The target is the crossover junction endodeoxyribonuclease RuvC from the Patescibacteria group, a member of the enzyme family that cuts Holliday junctions during DNA recombination. The sequence used here may be a single domain of the protein. The binding site is largely helical, with a strand and several loop segments also contributing, and the binder is a helical minibinder of 67 residues. All structures and binding effects described here come from computation, not from experiment.

Target sequence: MKVLGLDPGTHRVGWGVIEGNALKQNLLASGCLELPPHTELGVYLQAIYANTKNLLDTYKPDLVAIEKLFFQKNLKTAISVAQARGVMLLAISELGYSVVELSPNTIKSAVTGNGAANKKDVARMVGLLLGSQKERLDDTSDALGAAISALVMNKI

Starting binder sequence: SPFTEEEKEEILILIRQIMILAKDIKEDIAENGKASSSDLNMLKNLLKKLYKNSPDAYAIVIEVISQ

Computed backbone of the complex, before any changes:
Amino acid sequence: MKVLGLDPGTHRVGWGVIEGNALKQNLLASGCLELPPHTELGVYLQAIYANTKNLLDTYKPDLVAIEKLFFQKNLKTAISVAQARGVMLLAISELGYSVVELSPNTIKSAVTGNGAANKKDVARMVGLLLGSQKERLDDTSDALGAAISALVMNKI
Amino acid sequence: SPFTEEEKEEILILIRQIMILAKDIKEDIAENGKASSSDLNMLKNLLKKLYKNSPDAYAIVIEVISQ
């Protein structure tokens, strides 16, 4: 099964594509969409939409995994992430792909065995499970963690 | 078997995670003389979860990783 993981940020989108099952996951590709600081919101959202469609057309995943929007201390950040997620979900739905939304605790538990794990432990375990270099995972570990969690929780 | 297919798969996933992490910890000890406290704590948490799911699987895995 092929899974595309997505991690929307304020000015950055991490993504990763894995293939496998609950017992074995292989990294196919990963990357990060970055735009210059202070990029106008409409331009950023257009780039997210185009990038999401391009990833879906290129990799044709069986499933898209995205972390559920969690309560954030900074309201401005929460709104920005929600806008990015909305644009991603629109692209996914428009092209007819399936999506699973995963809680942070589900991702942490699936990857590390501990639902209260910190991000460093999640990134560490993502690297070990995929056999990937640490540097490449700094911007993509959350997207890859979501994708791994989808395979671990989806037993087909 | 007393386990459902879902329960068996959960046990196998835990075993894989433990074996991968334990291998890396052993390599770190061989190369650097010690393991990180973060890695050891993560291994401890995975082993606790394995024990809750299957004390028999835990006993086998402890023997294997202790070599």

In the starting model, the binder's first helix runs past target residues A22, L23 and Q25, then A110, V111, M125, L128 and L129, with K155 near one end and R124 near the other. Its second helix faces the target's S109, T112, G113, D121, R124 and M125. Each round makes one mutation in the binder and compares the result with the best design so far.

Round 1 introduces D24A in the first helix, and the change is computed to be strongly favorable. The aspartate forms a salt bridge with target R124 and lies against target L128. Alanine gives up the salt bridge but keeps the leucine contact, and binder L21 now meets target M125. A likely explanation is that a small nonpolar residue suits the leucine surface better than a carboxylate, which is costly to remove from water. Alanine also favors helix formation, and binder D28 and D39 remain to pair with R124. D24A is carried forward.

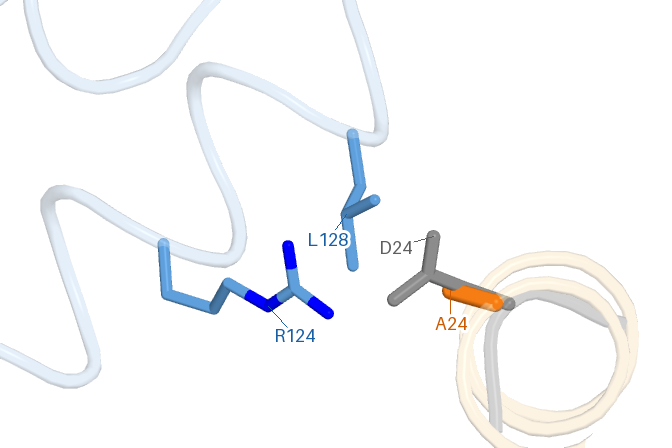
D24A beside target R124 and L128, with the old side chain in gray, the new one in orange and target residues in blue. Each close-up shows one of several predicted models, with close polar atoms joined by dashes; the discussion ignores those that don't recur across predictions.

In round 2, I13E, also in the first helix, is computed to be strongly unfavorable. The isoleucine rests against target A22 and V152, whereas glutamate reaches only V152. Binder E9 also loses A22, and binder L21 and M42 both lose target M125. New contacts from the second helix to target N114 and S109 do not compensate. The charge probably fits poorly between nonpolar neighbors, so I13 stays.

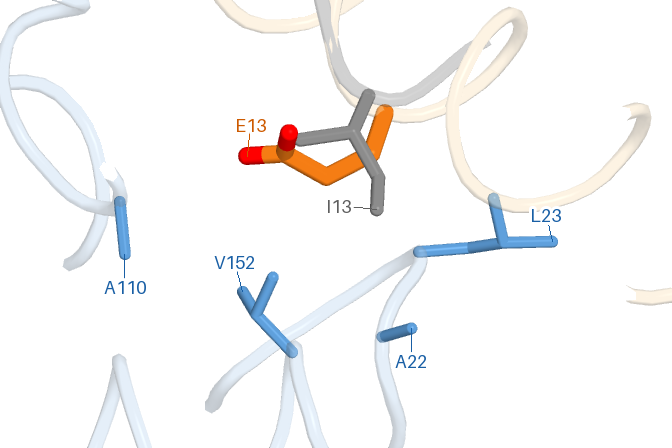
I13E with target A22, L23, A110 and V152.

Round 3 tests E6F near the start of the first helix, with essentially no computed effect. The glutamate has no persistent contact with the target, while phenylalanine leans against target K155. A ring can pack along the hydrocarbon part of a lysine, but this peripheral contact seems to add little, and the mutation is not kept.

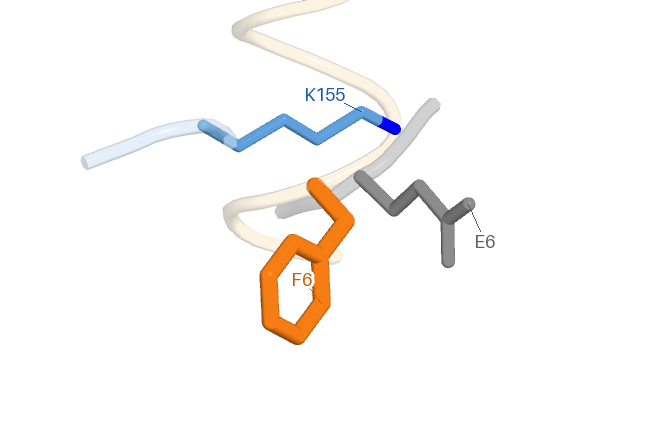
E6F and target K155.

E6D, in round 4, is likewise computed to be neutral. Aspartate preserves the negative charge on a shorter side chain and only grazes target K155. Since the original glutamate has no steady partner, there is apparently little to lose by shortening it. E6 remains.

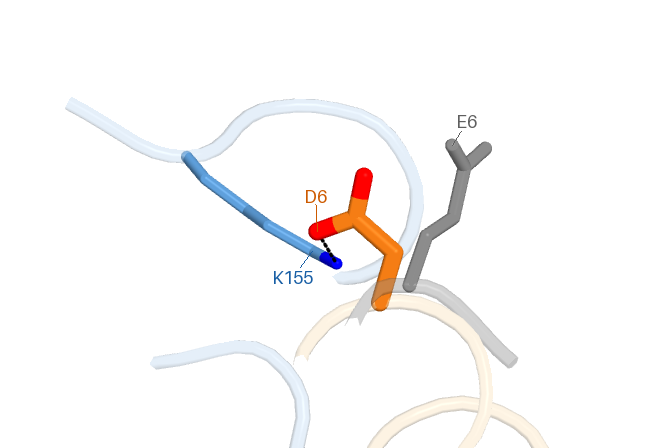
E6D and target K155.

Round 5 moves to the second helix with D39Y, which is computed to be highly unfavorable. The aspartate's salt bridge to target R124 is replaced by packing of the tyrosine against R124 and L128. Binder S38 gains a hydrogen bond to R124, but binder D28 loses its own salt bridge to that arginine. Contacts from binder L12 to target L23 and from binder L21 to target M125 also disappear. The arginine appears better served by a compact acidic partner than by a large ring, and D39 is retained.

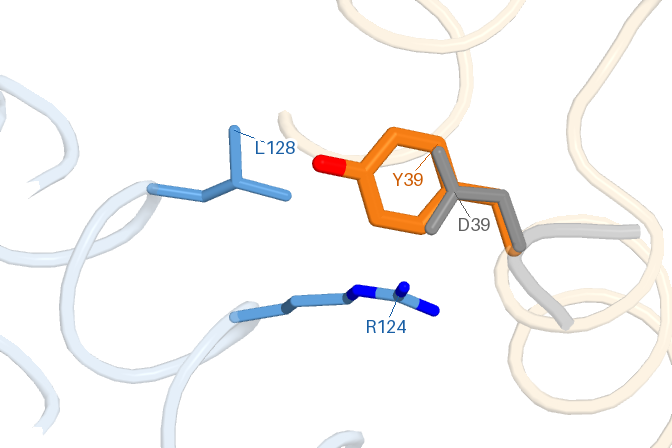
D39Y with target R124 and L128.

For round 6 the mutation is E9I, in the first helix, and it is computed to be favorable. In the best design so far, E9 touches target A22 and forms a salt bridge with target K155. Isoleucine instead packs along K155, while binder E6 and E10 both come into contact with that lysine, E10 through a new salt bridge. The gain may arise because the lysine's hydrocarbon stem acquires a nonpolar neighbor while its charged tip still finds a partner. E9I joins D24A in the best design so far.

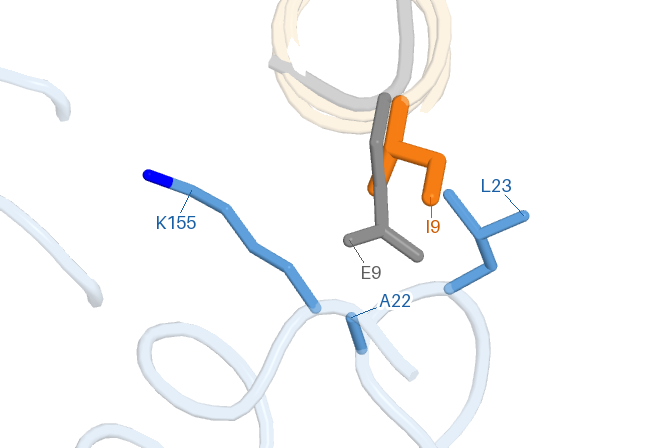
E9I with target A22, L23 and K155.

Round 7 repeats E6D on this new background, and the computed result is again about the same. Here E6 both touches target K155 and forms a salt bridge with it, whereas aspartate keeps only the touch. The lost ion pair seems dispensable, perhaps because binder E10 is also available to the lysine. The mutation is not adopted.

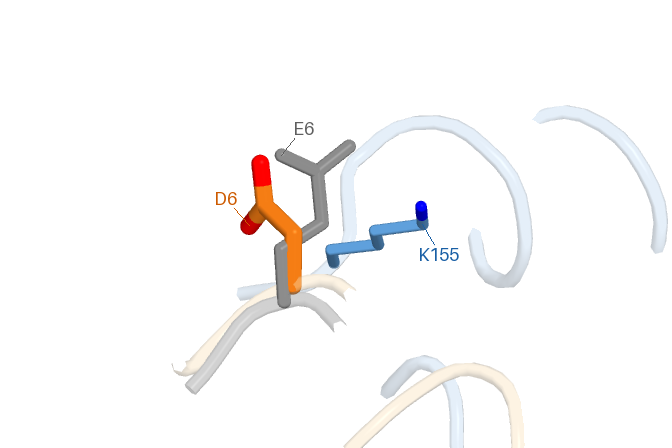
E6D beside target K155, in the design carrying D24A+E9I.

D39W follows in round 8 and is computed to be strongly unfavorable. Tryptophan lies against target R124 but cannot reproduce the aspartate's salt bridge. In the first helix, binder E10, I20 and L21 lose their packing against target K155, L129 and M125, respectively. Both aromatic replacements at position 39 thus remove an ion pair and disturb contacts some distance away. Lost charge and added bulk may each contribute, and these variants cannot separate the two. D39 stays.

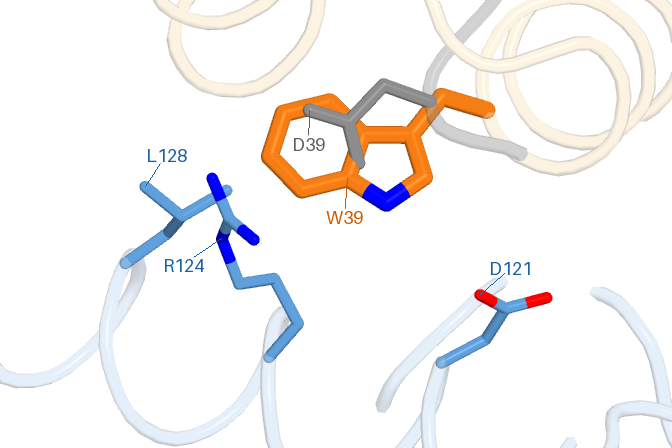
D39W with target D121, R124 and L128.

Round 9 makes D56E in the third helix, and the computed binding is effectively unchanged. Neither acid makes a lasting contact with the target. Binder E10 loses its packing against target K155, a distant change with no evident explanation. A conservative replacement away from the interface would be expected to matter little, and this one is set aside.

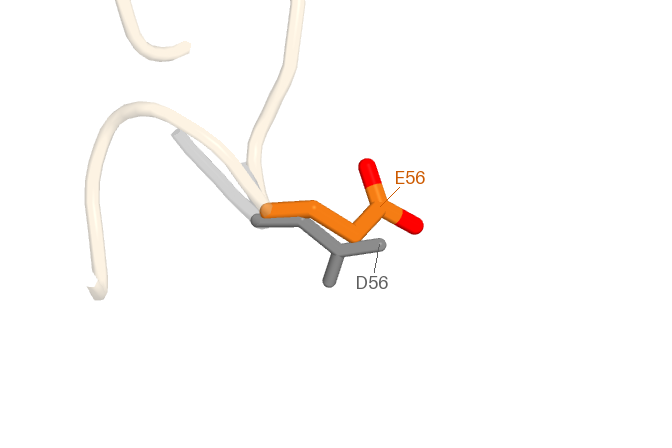
D56E, with no target residue near enough to be drawn.

The charge reversal E10R, in round 10, is also computed to be neutral. The glutamate lies against target K155 and forms a salt bridge with it, while arginine has no stable target contact. Losing the pair without penalty suggests that it contributes little, as is common for salt bridges exposed to water. The design keeps E10.

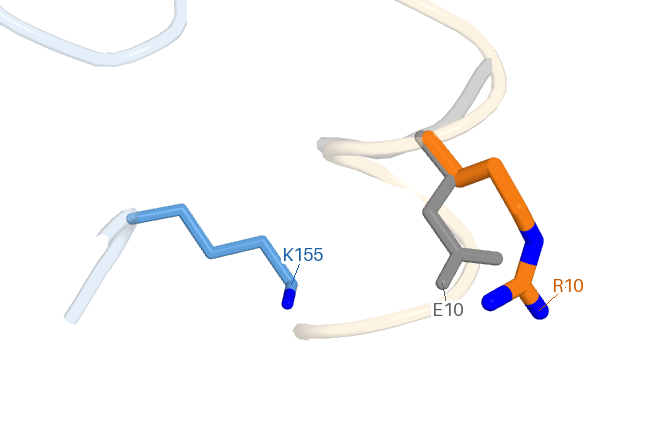
E10R and target K155.

In round 11, R16S in the first helix is computed to be unfavorable. The arginine hydrogen bonds to the backbone of target L23 and L129 and to target Q25, and it also packs against L23. Serine makes only slight contact with L23. Although binder I13 now reaches that leucine, binder L12 loses it, binder Q17 loses its hydrogen bond to target V111, and binder I20 loses target L129. Arginine's length and multiple hydrogen bond donors probably let it tie together separate parts of the site, which serine is too short to do. R16 is retained.

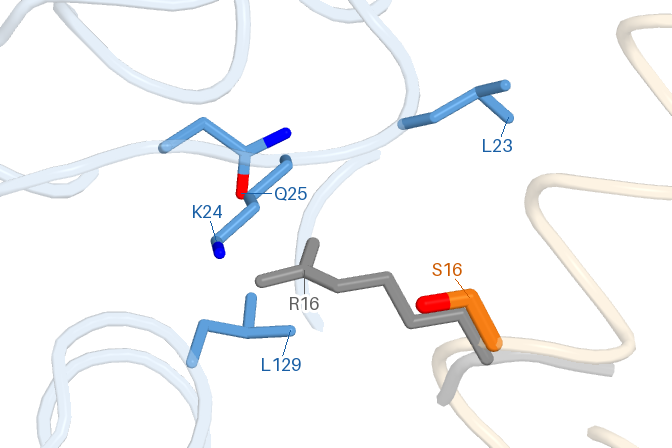
R16S with target L23, K24, Q25 and L129.

Round 12 changes the next residue with Q17Y, a mutation computed to be favorable. Glutamine hydrogen bonds to the backbone of target A110 and V111 and touches target M125. Tyrosine keeps the bond to A110 and lies against V111, M125 and L129. Its ring plausibly covers this nonpolar patch more fully while the residue still satisfies a backbone polar group. The improvement comes despite the loss of the salt bridge from binder E6 to target K155 and of the contacts from binder I13 and I20 to target V152 and L129. Q17Y is carried forward along with D24A+E9I.

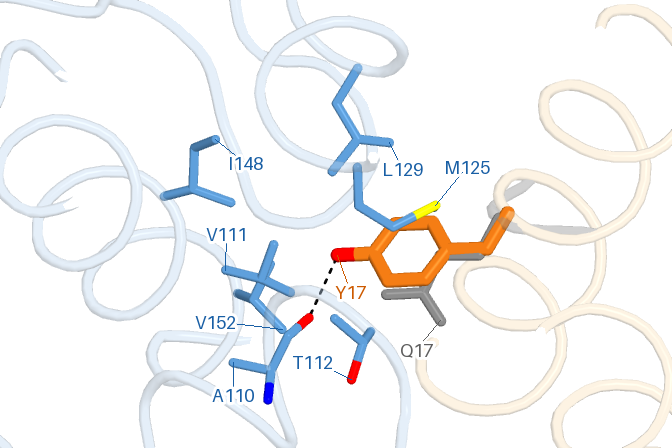
Q17Y among target A110, V111, T112, M125, L129, I148 and V152.

N45Q, in round 13, makes no appreciable computed difference. Both amides, on the second helix, merely brush target N114, so the extra methylene finds no new interaction. The salt bridge between binder E10 and target K155 disappears, again without apparent cost. N45 remains.

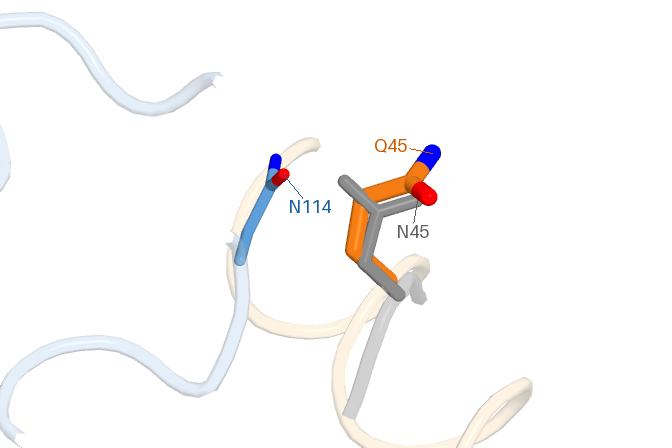
N45Q and target N114.

Round 14 tests the neighboring mutation L46K, which is computed to be very unfavorable. The leucine is only in light contact with target T112 and G113. Lysine adds a hydrogen bond to the T112 backbone, while binder K49 loses its packing against G113. These small changes do not readily account for so large a penalty. The leucine may support the binder's own helix packing, or the lysine's charge may be poorly solvated here. L46 is kept.

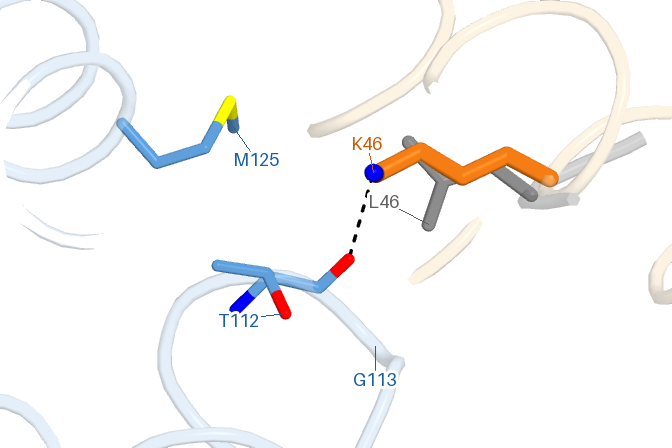
L46K with target T112, G113 and M125.

In round 15, E10Q is computed to be neither favorable nor unfavorable. Glutamine trades the salt bridge with target K155 for packing against K155 and I156, and binder I13 gains contacts with target V152, K155 and I156. The additional contacts bring no net improvement, consistent with a tolerant edge of the interface. The best design so far is unchanged.

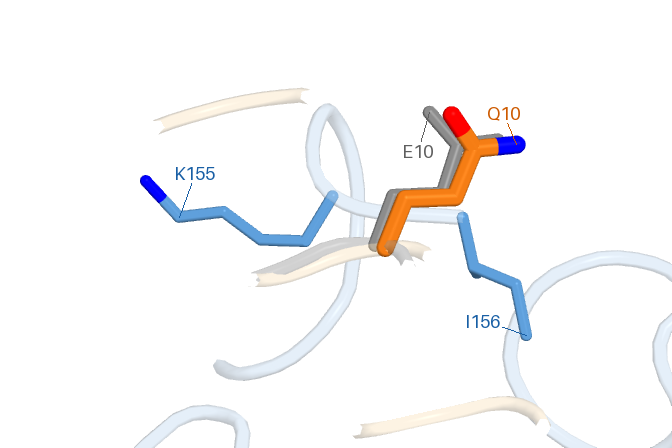
E10Q with target K155 and I156.

Round 16 brings Y17D, and its computed effect is strongly unfavorable. Aspartate touches target T112 and M125 but loses the tyrosine's hydrogen bond to A110 and its packing against V111 and L129. The binder shifts on the target: its I13 moves from A22 to A110 and V152, its R16 switches a backbone hydrogen bond from L23 to A22, and its E10 loses the salt bridge to K155. With tyrosine ahead of glutamine and aspartate far behind tyrosine, this patch appears to prefer a large, uncharged side chain. Y17 stays.

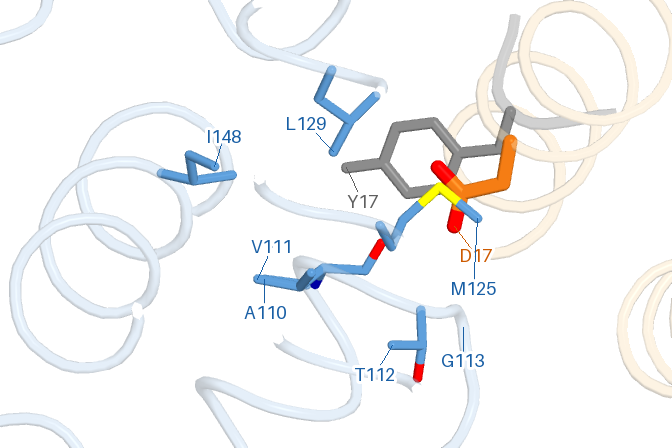
Y17D among target A110, V111, T112, G113, M125, L129 and I148.

S38A, in round 17, leaves the computed binding about where it was. The serine, on the second helix, hydrogen bonds to target D121, which alanine only skims. That bond may be worth little in competition with water, or alanine's helix preference may offset its loss. The mutation is not taken up.

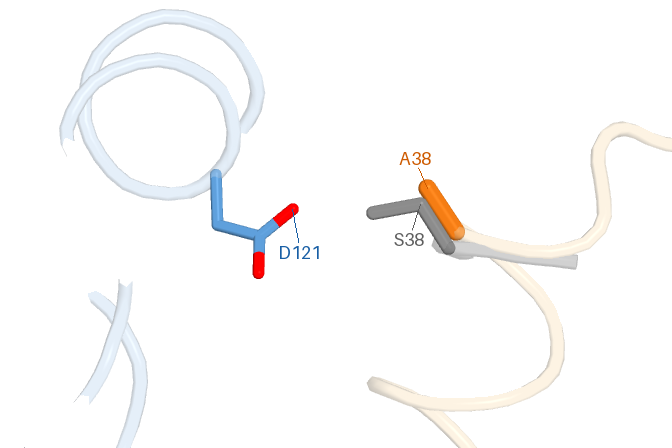
S38A and target D121.

Round 18 tests M42E in the second helix, and the outcome is computed to be strongly unfavorable. Methionine nestles against target D121, R124 and M125. With glutamate, the binder cannot be placed reliably on the target, so its new contacts are unknown. One possible cause is that a carboxylate replaces flexible nonpolar packing close to the negative charge of D121. M42 is retained.

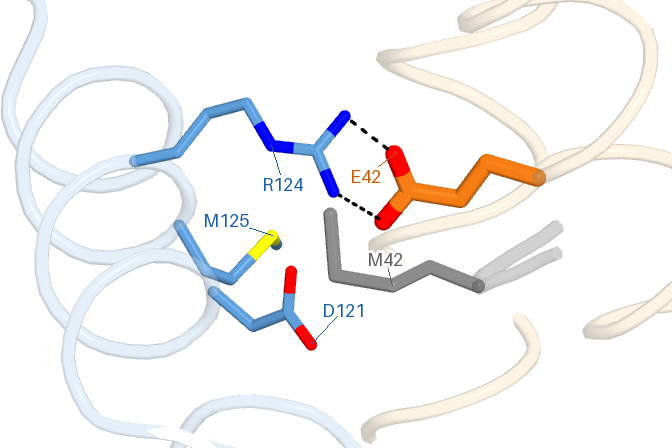
M42E with target D121, R124 and M125.

In round 19, E10G is computed to have little or no effect. Glycine loses the salt bridge and has only marginal contact with target K155 and I156. Binder I9 loses K155, while binder I13 gains target V152, K155 and I156. Arginine, glutamine and glycine all perform much like glutamate, which suggests that position 10 needs no particular side chain. The mutation is not kept.

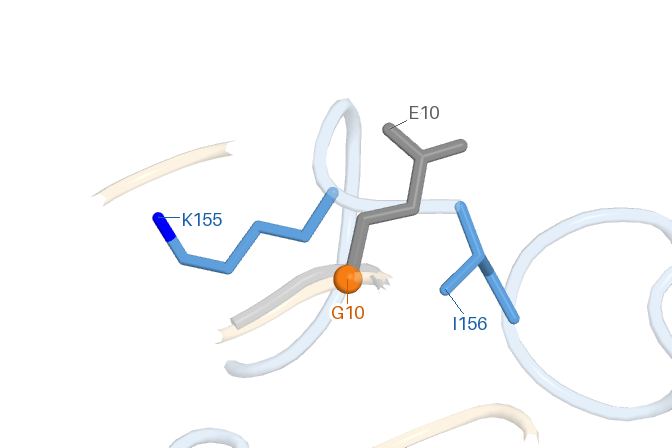
E10G with target K155 and I156.

The best design overall is D24A+E9I+Q17Y. Its interface is predicted with confidence, and the combination is computed to be strongly favorable relative to the starting binder.

Final binder sequence: SPFTEEEKIEILILIRYIMILAKAIKEDIAENGKASSSDLNMLKNLLKKLYKNSPDAYAIVIEVISQ

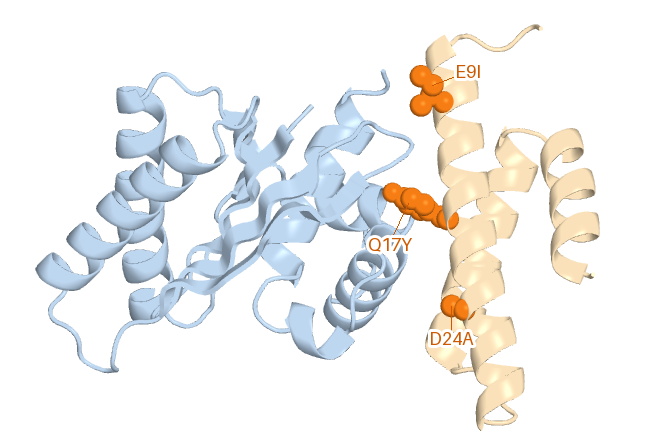
The final complex, with the target in pale blue, the binder in pale orange and the side chains that differ from the start as orange spheres.

The predictions favor a binder that covers this target's nonpolar surfaces with uncharged side chains. Binder position 17 does best with tyrosine, whose ring lies against target V111, M125 and L129 while the residue hydrogen bonds to the A110 backbone. Alanine is preferred to aspartate at position 24 beside target L128, and isoleucine to glutamate at position 9 along target K155 and I156. Binder I13 near target A22, M42 against target D121, R124 and M125, and L46 near target T112 are best left hydrophobic. Binder L12 and I20 also contact the target, at L23 and L128, although neither has been varied.

Among the polar contacts, the predictions favor a long hydrogen bond donor at binder position 16, where arginine links target L23, Q25 and L129, and a compact acid at position 39 facing target R124. Binder positions 6, 10, 38, 45 and 56 tolerate the replacements tried, even where a salt bridge or hydrogen bond is lost. The changes predicted to weaken binding, and so to be avoided, are an acid at position 13, 17 or 42, a lysine at 46, a large aromatic residue at 39, and shortening the arginine at 16 to serine.